# Substitutions in a nanobody against a VapC family toxin

The target was a type II toxin-antitoxin system VapC family toxin from an Alphaproteobacteria bacterium.

Target sequence: MRLLVDTHALLWWLTDNPRLSYAAEAAIADPDNDVFVSACIGYEIAYKQRLGRLPALPESLTRRLEREGIGAMPVSLGHALAAAALPGPHRDPWDRIMMAQALAEHCHVVTVDRVFADYNVPVLW

Starting nanobody, numbered sequentially along the chain: QVQLVESGGGLVQAGGSLRLSCAASGSILSLSGVGWYRQAPGKQRELVAVINSLGITDYADSVEGRSTISSDNAKNTVYLQLSSLKPEDTAVYYCNAIDASFADIDDPEDYWGQGTQVTVSS

Modelled complex:
Amino acid sequence: MRLLVDTHALLWWLTDNPRLSYAAEAAIADPDNDVFVSACIGYEIAYKQRLGRLPALPESLTRRLEREGIGAMPVSLGHALAAAALPGPHRDPWDRIMMAQALAEHCHVVTVDRVFADYNVPVLW
Amino acid sequence: QVQLVESGGGLVQAGGSLRLSCAASGSILSLSGVGWYRQAPGKQRELVAVINSLGITDYADSVEGRSTISSDNAKNTVYLQLSSLKPEDTAVYYCNAIDASFADIDDPEDYWGQGTQVTVSS
């Protein structure tokens, strides 16, 4: 199964936070699953950390993802254009990019947020 | 909970310098960020500078190259050095402390001081 992990789920995985659901934890840990994050959430995380609006991690995100076996999915122009074209009122650009990537790349999104299902994105939680 | 007291504001001639201080009631080492915002009359509050828990700094374009934010952890104090001041820098300057967690990445806790007036005359 191809998994695209959202920002909250990724951070809860990296910090062993019990807010991560049992099903999400099991899915990310399963060696038969291909686990990705969008490159766009790297911007979201790093920018918030730079401004002090998100705690710093003990090591760089790039090195942490490598150790965890989590791939970084690039955002293509096609992904960005599809994200802008999604029919519906949700305005968070990071969520819209992830929705478009999940549809184009055939991923389930690992997220607690029900809004992904509203855009016909498969959700695992 | 964090209490913040700003000092160092005042009247200064254009081209001059000021050092603003922000004293925190508790350890600033437990905070994810400390920074300075400013608000001119009739304008929205805007970021001036921030320093995060790793000592990484970020500056608004309007003050980049003319400001330095720093911390003294032993004194629980954060400083903003402003130089080459312009009349456009006239504003109330607020110290901001941020207590962020991974529980909710969209809603960190912000604490604010009462503000200190900076007035730059031409």
């Amino acid at each position: 199964m191809r998994l695209l992990v959202d920002t909250h789920a990724l951070l809860w995985w990296l910090t062993d936070n019990p807010r991560l659901s049992y099903a999400a934890e099991a899915a990310i840990a399963d060696p038969d699953n291909d686990v990705f994050v969008s490159a766009c959430i790297g911007y979201e995380i790093a920018y918030k950390q730079r401004l002090g609006r998100l705690p710093a991690l003990p090591e760089s995100l790039t090195r942490r993802l490598e150790r965890e076996g989590i791939g970084a999915m690039p955002v293509s122009l096609g992904h960005a254009l599809a994200a802008a074209a999604l029919p519906g009122p949700h305005r968070d650009p990071w969520d819209r990019i992830m929705m478009a990537q999940a549809l184009a790349e055939h991923c389930h999104v690992v997220t607690v947020d029900r809004v992904f299902a509203d855009y016909n994105v498969p959700v695992l939680w | 909970q964090v209490q913040l007291v700003e000092s160092g504001g005042g009247l200064v001639q254009a081209g001059g310098s000021l050092r603003l201080s922000c004293a925190a009631s508790g350890s600033i080492l437990s905070l994810s960020g400390v920074g300075w915002y400013r608000q001119a009359p009739g304008k929205q509050r805007e970021l001036v500078a921030v320093i995060n828990s790793l000592g990484i700094t970020d500056y608004a374009d309007s003050v980049e190259g003319r400001s330095t934010i720093s911390s003294d952890n032993a004194k629980n104090t954060v400083y903003l050095q402003l130089s080459s001041l312009k009349p456009e820098d006239t504003a109330v300057y607020y110290c901001n402390a941020i207590d962020a967690s991974f529980a909710d990445i969209d809603d960190p806790e912000d604490y604010w001081g009462q503000g200190t007036q900076v007035t730059v005359s031409s």

All structures and binding outcomes here were computed predictions, untested by experiment.

## Ile105→Leu

Ile105, in the binder's CDR3, lay against target Thr7, His8 and Leu54, and its backbone hydrogen-bonded to His8 and Lys48. Predicted affinity for Ile105→Leu was compromised.

Leucine kept target His8 and Leu54 and reached Leu11 and Trp12, but gave up Thr7 and the backbone hydrogen bonds. Binder Phe102 also lost target Leu54. Moving the side chain's branch point probably shifted the loop at a cost that new contacts elsewhere did not repay. The starting design remained the incumbent.

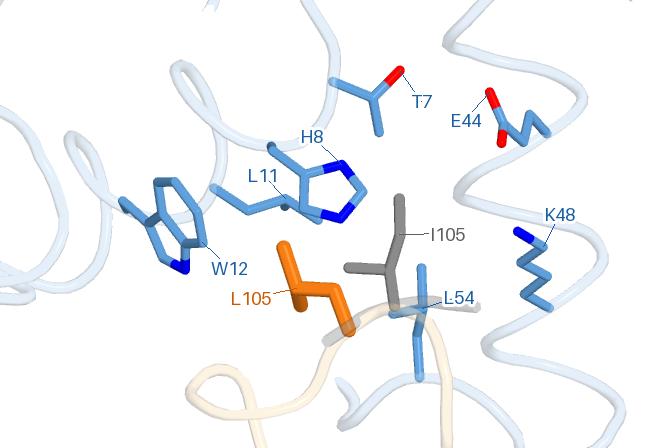
Ile105→Leu near target Thr7, His8, Lys48 and Leu54, with the old side chain gray, the new one orange and target residues blue. The close-ups each come from a single predicted structure, whose polar contacts are dashed; the description keeps to bonds found in a majority of the models.

## Phe102→Asn

The ring of CDR3 Phe102 sat among target Leu11, Thr15, Leu54, Pro55 and Leu57, while its backbone hydrogen-bonded to Trp12. For the Phe102→Asn mutant, the predicted strength of binding shrank sharply.

The mutant could not be placed reliably on the target. A small polar amide was probably a poor replacement for a ring covering this largely hydrophobic patch.

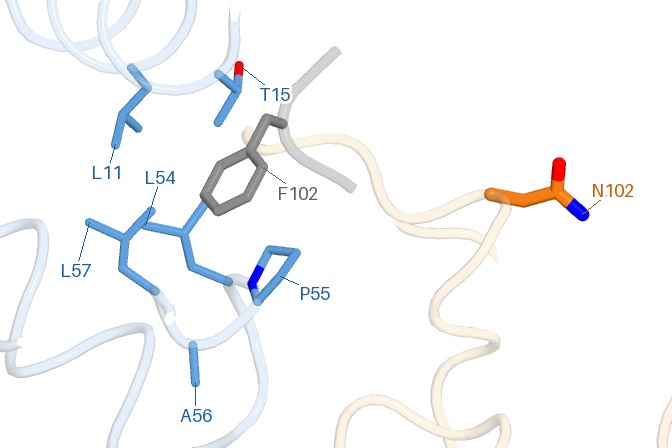
Phe102→Asn laid onto the incumbent's pose, near target Leu11, Thr15, Pro55 and Leu57.

## Ala103→Tyr

Ala103 in CDR3 rested against target Arg19. Taken on its own, Ala103→Tyr appeared roughly binding-neutral in the predictions.

Tyrosine still touched Arg19 and added a hydrogen bond to it through its own backbone, while neighboring binder residues both gained and lost contacts. The ring found no new partner, suggesting that bulk was tolerated here without being useful. The incumbent was kept.

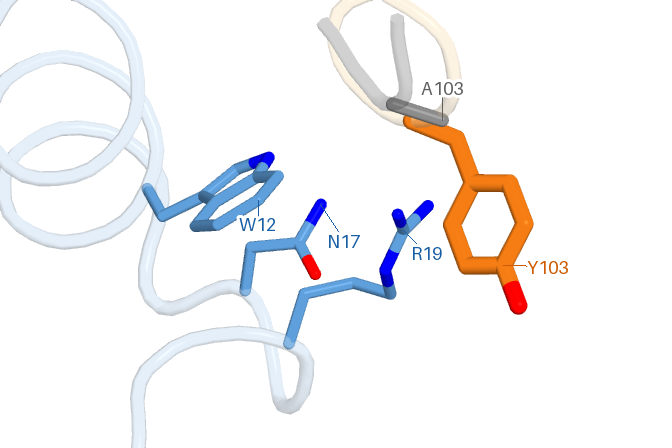
Ala103→Tyr beside target Trp12, Asn17 and Arg19.

## Ile56→Arg

Ile56 in CDR2 only grazed target Arg50. The modelled interaction between the target and the Ile56→Arg mutant suffered.

The new arginine made no lasting contact, and binder Asp58 lost its packing against target Leu51. Placing a positive charge near Arg50 may have unsettled this edge of the interface.

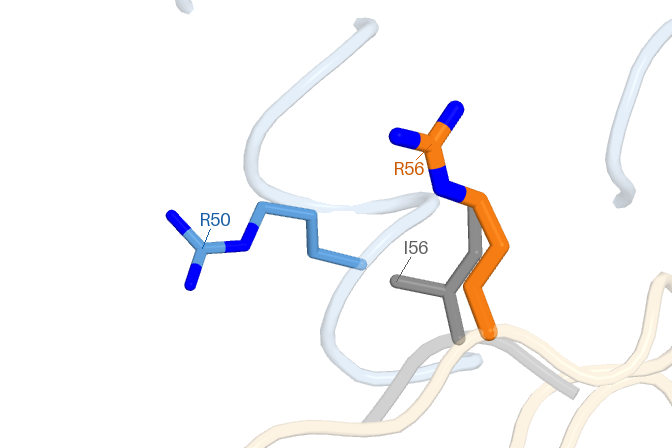
Ile56→Arg beside target Arg50.

## Ile105→Asn

This substitution put a polar amide where binder Ile105 met target Thr7, His8 and Leu54. Predicted affinity for Ile105→Asn was severely compromised.

No dependable bound arrangement emerged. Asparagine is close to isoleucine in size, so the heavier penalty than with leucine suggested that the site needed nonpolar character as well as shape.

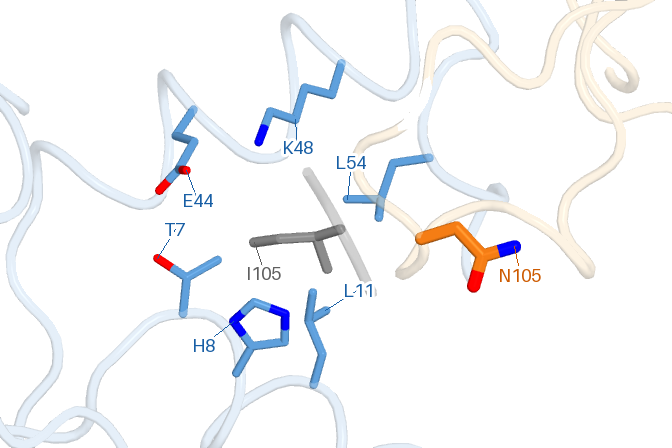
Ile105→Asn overlaid on the incumbent's pose, near target Thr7, His8 and Leu54.

## Asn52→Trp

Asn52 in CDR2 hydrogen-bonded to the backbone of target Gln49. For the Asn52→Trp mutant, the computed strength of binding fell steeply.

Its position on the target was uncertain. The bulky indole probably could not fit where a compact amide had approached the target's main chain, nor reproduce that hydrogen bond.

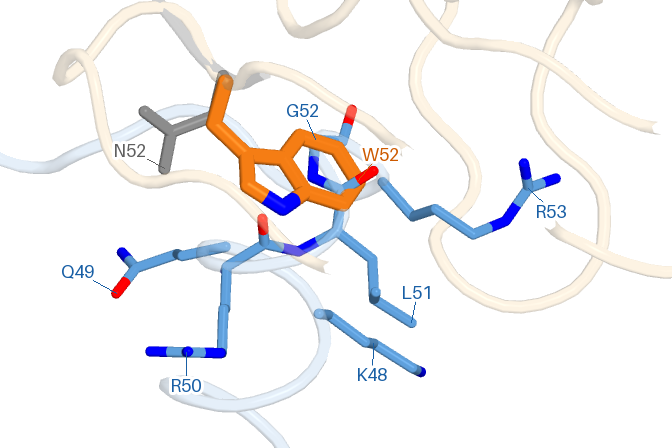
Asn52→Trp laid onto the incumbent's pose, near target Gln49, Arg50 and Leu51.

## Asp110→Gly

Asp110 in CDR3 formed a salt bridge with target Arg53. Taken on its own, Asp110→Gly was predicted to disfavor binding strongly.

The complex could not be modelled with confidence. Glycine removed the charge partner of an arginine that binder Ile98, Ala100 and Pro108 also leaned on, and its flexibility may have loosened CDR3 as well.

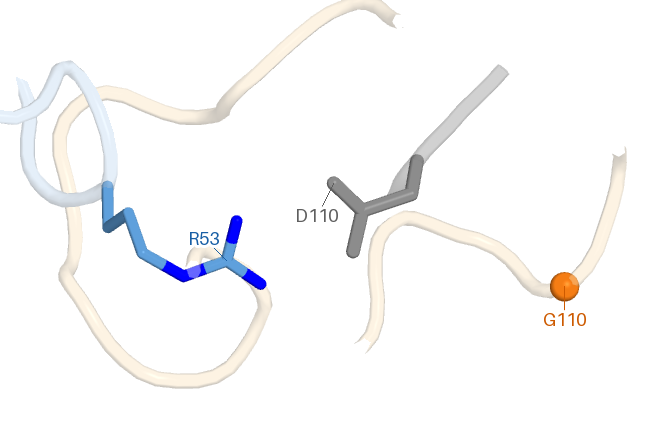
Asp110→Gly superimposed on the incumbent's pose, beside target Arg53.

## Leu54→Ile

The binder's own Leu54, in CDR2, touched target Ala56. The predicted interaction between the target and the Leu54→Ile mutant was essentially unaffected.

Isoleucine made the same contact, so this small hydrophobic spot seemed indifferent to branching. The incumbent kept its leucine.

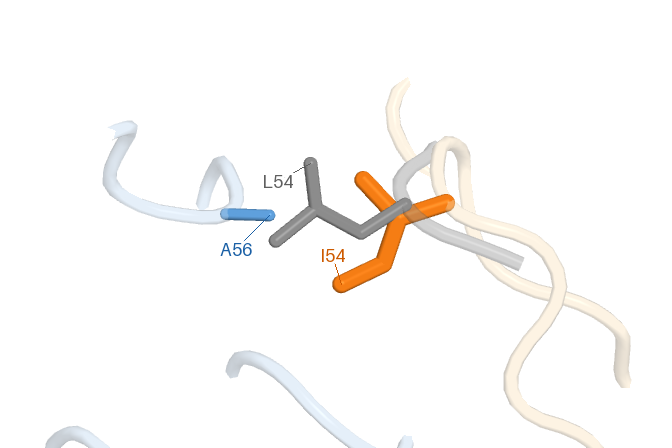
Binder Leu54→Ile beside target Ala56.

## Asp104→Phe

Asp104 in CDR3 made only glancing contact with target His8. Expected affinity for Asp104→Phe was badly compromised.

The mutant had no reliable placement, and so faint an original contact did not explain the loss. A large hydrophobic ring may have crowded the interface or changed the loop's conformation.

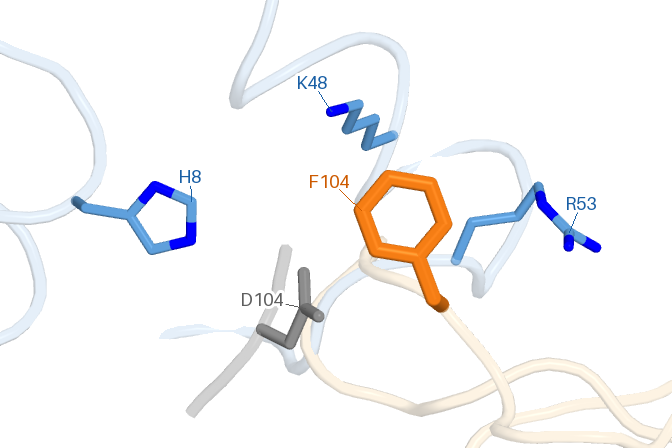
Asp104→Phe overlaid on the incumbent's pose, near target His8, Lys48 and Arg53.

## Ala103→Asn

Binder Ala103 offered target Arg19 only a methyl side chain. For the Ala103→Asn mutant, the predicted strength of binding grew.

Asparagine preserved the packing and added hydrogen bonds to target Asn17 and Arg19, leaving other contacts unchanged. Its short amide, both donor and acceptor, apparently matched these polar loop residues as tyrosine had not. This mutant became the incumbent, and Asn103 was carried forward.

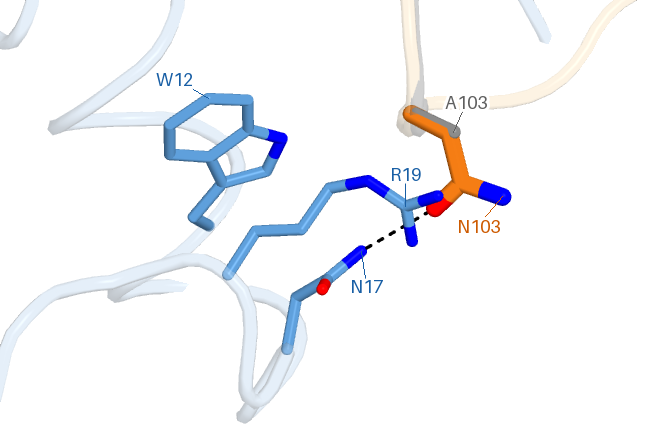
Ala103→Asn beside target Trp12, Asn17 and Arg19.

## Asp104→Gly

This substitution removed the side chain of binder Asp104, which had just brushed target His8. Against the new incumbent, Asp104→Gly appeared to disfavor binding in the predictions.

Glycine held no persistent contact, and its neighbors rearranged. Binder Phe102 lost target Leu54, Asn103 traded packing on target Arg19 for a backbone hydrogen bond, and Ile105 exchanged target Thr7 for Leu11 and Trp12. Together with the phenylalanine result, this suggested that aspartate helped hold CDR3 in shape.

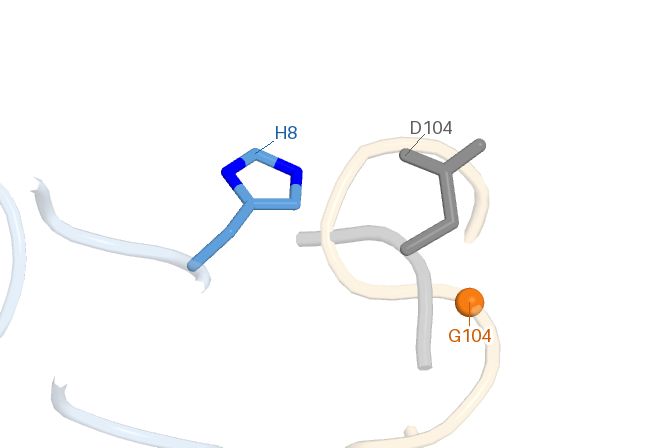
Asp104→Gly beside target His8.

## Asn103→Ser

The incumbent's Asn103 hydrogen-bonded to target Asn17 and Arg19 and lay against the latter. The computed interaction between the target and the Asn103→Ser mutant suffered.

Serine retained the Asn17 bond and the packing, but bonded to Arg19 only through its own backbone. Its shorter side chain probably could not span these partners as the amide did.

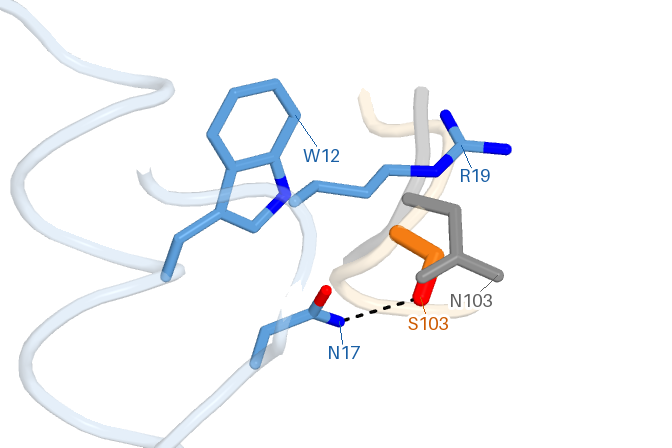
Asn103→Ser beside target Trp12, Asn17 and Arg19.

## Gly33→Thr

Gly33 in CDR1 was in marginal contact with target Gly52. Predicted affinity for Gly33→Thr was greatly compromised.

No trustworthy complex was obtained. There may have been no room for a branched side chain so near the target loop, or CDR1 may have needed glycine's backbone freedom.

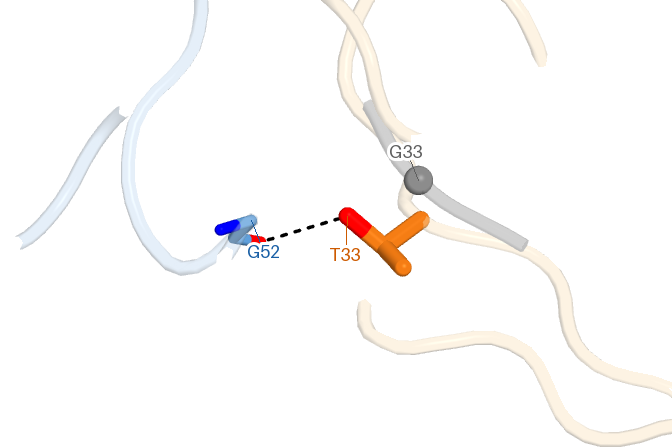
Gly33→Thr laid onto the incumbent's pose, beside target Gly52.

## Ser32→Thr

Ser32 in CDR1 hydrogen-bonded to the backbone of target Gly52. For the Ser32→Thr mutant, the modelled strength of binding grew.

Threonine kept that bond and gained packing against target Pro55, which binder Ala100 ceased to touch. The extra methyl group likely supplied a nonpolar contact while the hydroxyl continued its job. This mutant, carrying Thr32 and Asn103, became the incumbent.

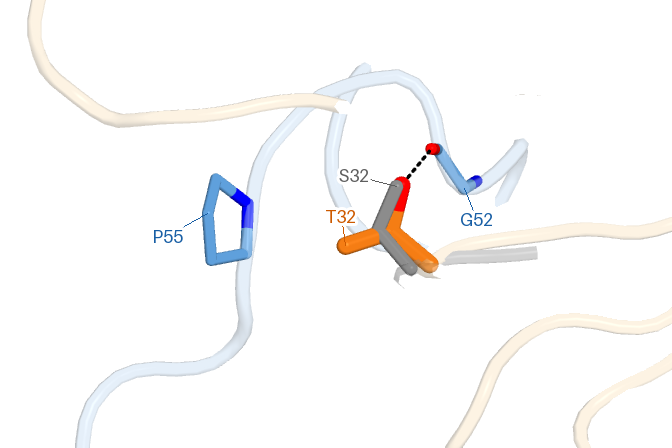
Ser32→Thr beside target Gly52 and Pro55.

## Ile105→His

In the incumbent, Ile105 still nestled against target Thr7, His8 and Leu54. Taken on its own, Ile105→His was predicted to disfavor binding heavily.

The bound arrangement was left unresolved. A flat, polar imidazole probably suited neither the shape nor the chemistry of this site, in keeping with the leucine and asparagine results.

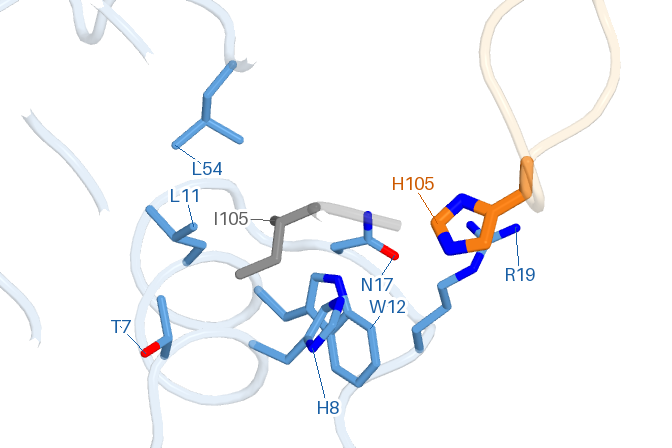
Ile105→His superimposed on the incumbent's pose, near target Thr7, His8, Trp12 and Leu54.

## Phe102→Leu

Binder Phe102 spanned target Leu11 and Thr15 on a helix and Leu54, Pro55 and Leu57 on a loop. The predicted interaction between the target and the Phe102→Leu mutant suffered.

Leucine held on to target Leu54, Pro55 and the backbone hydrogen bond to Trp12, but no longer reached Leu11, Thr15 or Leu57. Although hydrophobic, it seemed too small to bridge helix and loop.

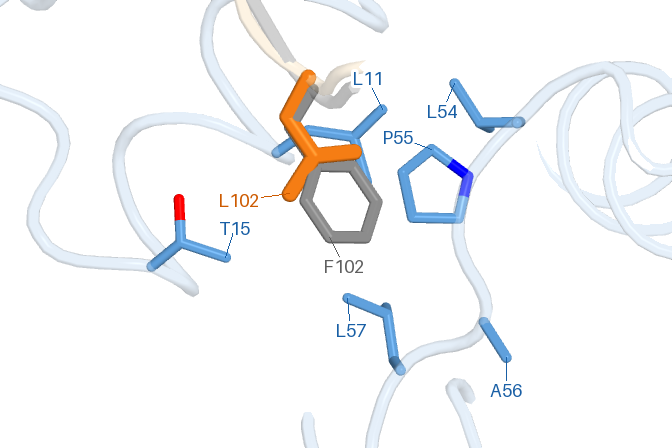
Phe102→Leu among target Leu11, Thr15, Leu54, Pro55 and Leu57.

## Phe102→Trp

This substitution enlarged the ring with which binder Phe102 covered that same patch. Computed affinity for Phe102→Trp was severely compromised.

Tryptophan lost target Leu54 but kept the position's other contacts, while binder Thr32 gained packing on target Gly52, and Ile105 on target Leu11. These modest changes did not account for so large a drop, though the indole may have fitted only with strain.

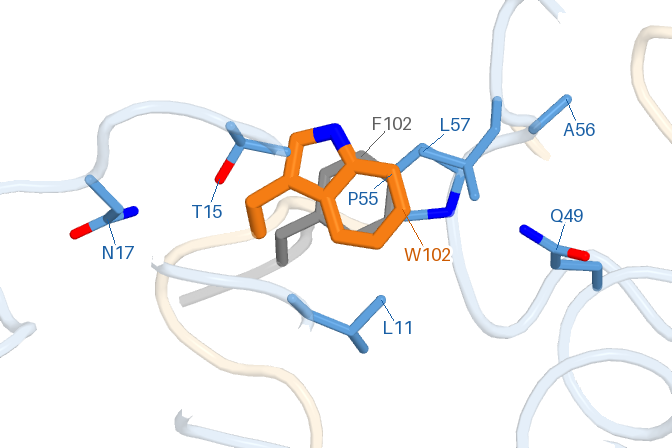
Phe102→Trp among target Leu11, Thr15, Pro55 and Leu57.

## The design carrying Ser32→Thr and Ala103→Asn

The best design overall combined Ser32→Thr and Ala103→Asn. It was predicted to bind far better than the starting nanobody, although confidence in its modelled interface was only moderate.

Final sequence: QVQLVESGGGLVQAGGSLRLSCAASGSILSLTGVGWYRQAPGKQRELVAVINSLGITDYADSVEGRSTISSDNAKNTVYLQLSSLKPEDTAVYYCNAIDASFNDIDDPEDYWGQGTQVTVSS

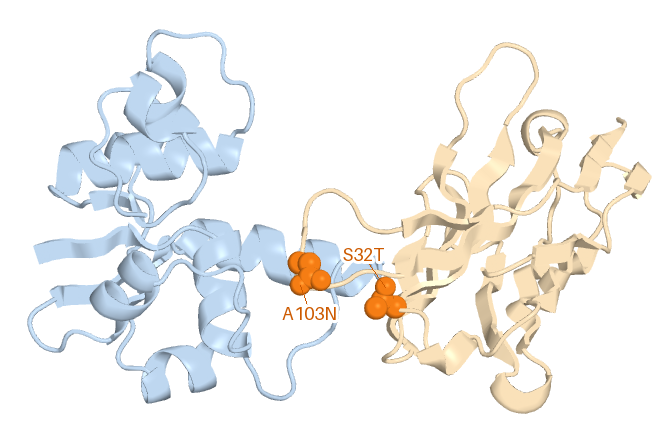
The whole final complex, with the target pale blue, the binder pale orange and the Thr32 and Asn103 side chains as orange spheres.

The predictions favored a closely fitted hydrophobic center in CDR3, with Phe102 bridging the target's Leu11 helix and Pro55 loop, and Ile105 against target Thr7, His8 and Leu54. Every replacement tried at either position fared worse, including the hydrophobic ones.

Around that center, they favored compact polar side chains: an amide at binder position 103 for target Asn17 and Arg19, threonine at 32 for target Gly52 and Pro55, and asparagine at 52 for the backbone of target Gln49 and Arg50. Binder Asp58, Asp106 and Asp110 paired with target Arg50, Lys48 and Arg53, respectively, though only Asp110 was tested by substitution. Isoleucine at binder position 54 and tyrosine in place of Ala103 were tolerated without gain.

The predictions argued against polar or resized side chains in the hydrophobic center, a positive charge near target Arg50, added bulk at binder positions 33 and 52, and loss of the acid at 110. They also favored keeping binder Gly33 and Asp104, where slight contact with the target did not mean freedom to substitute.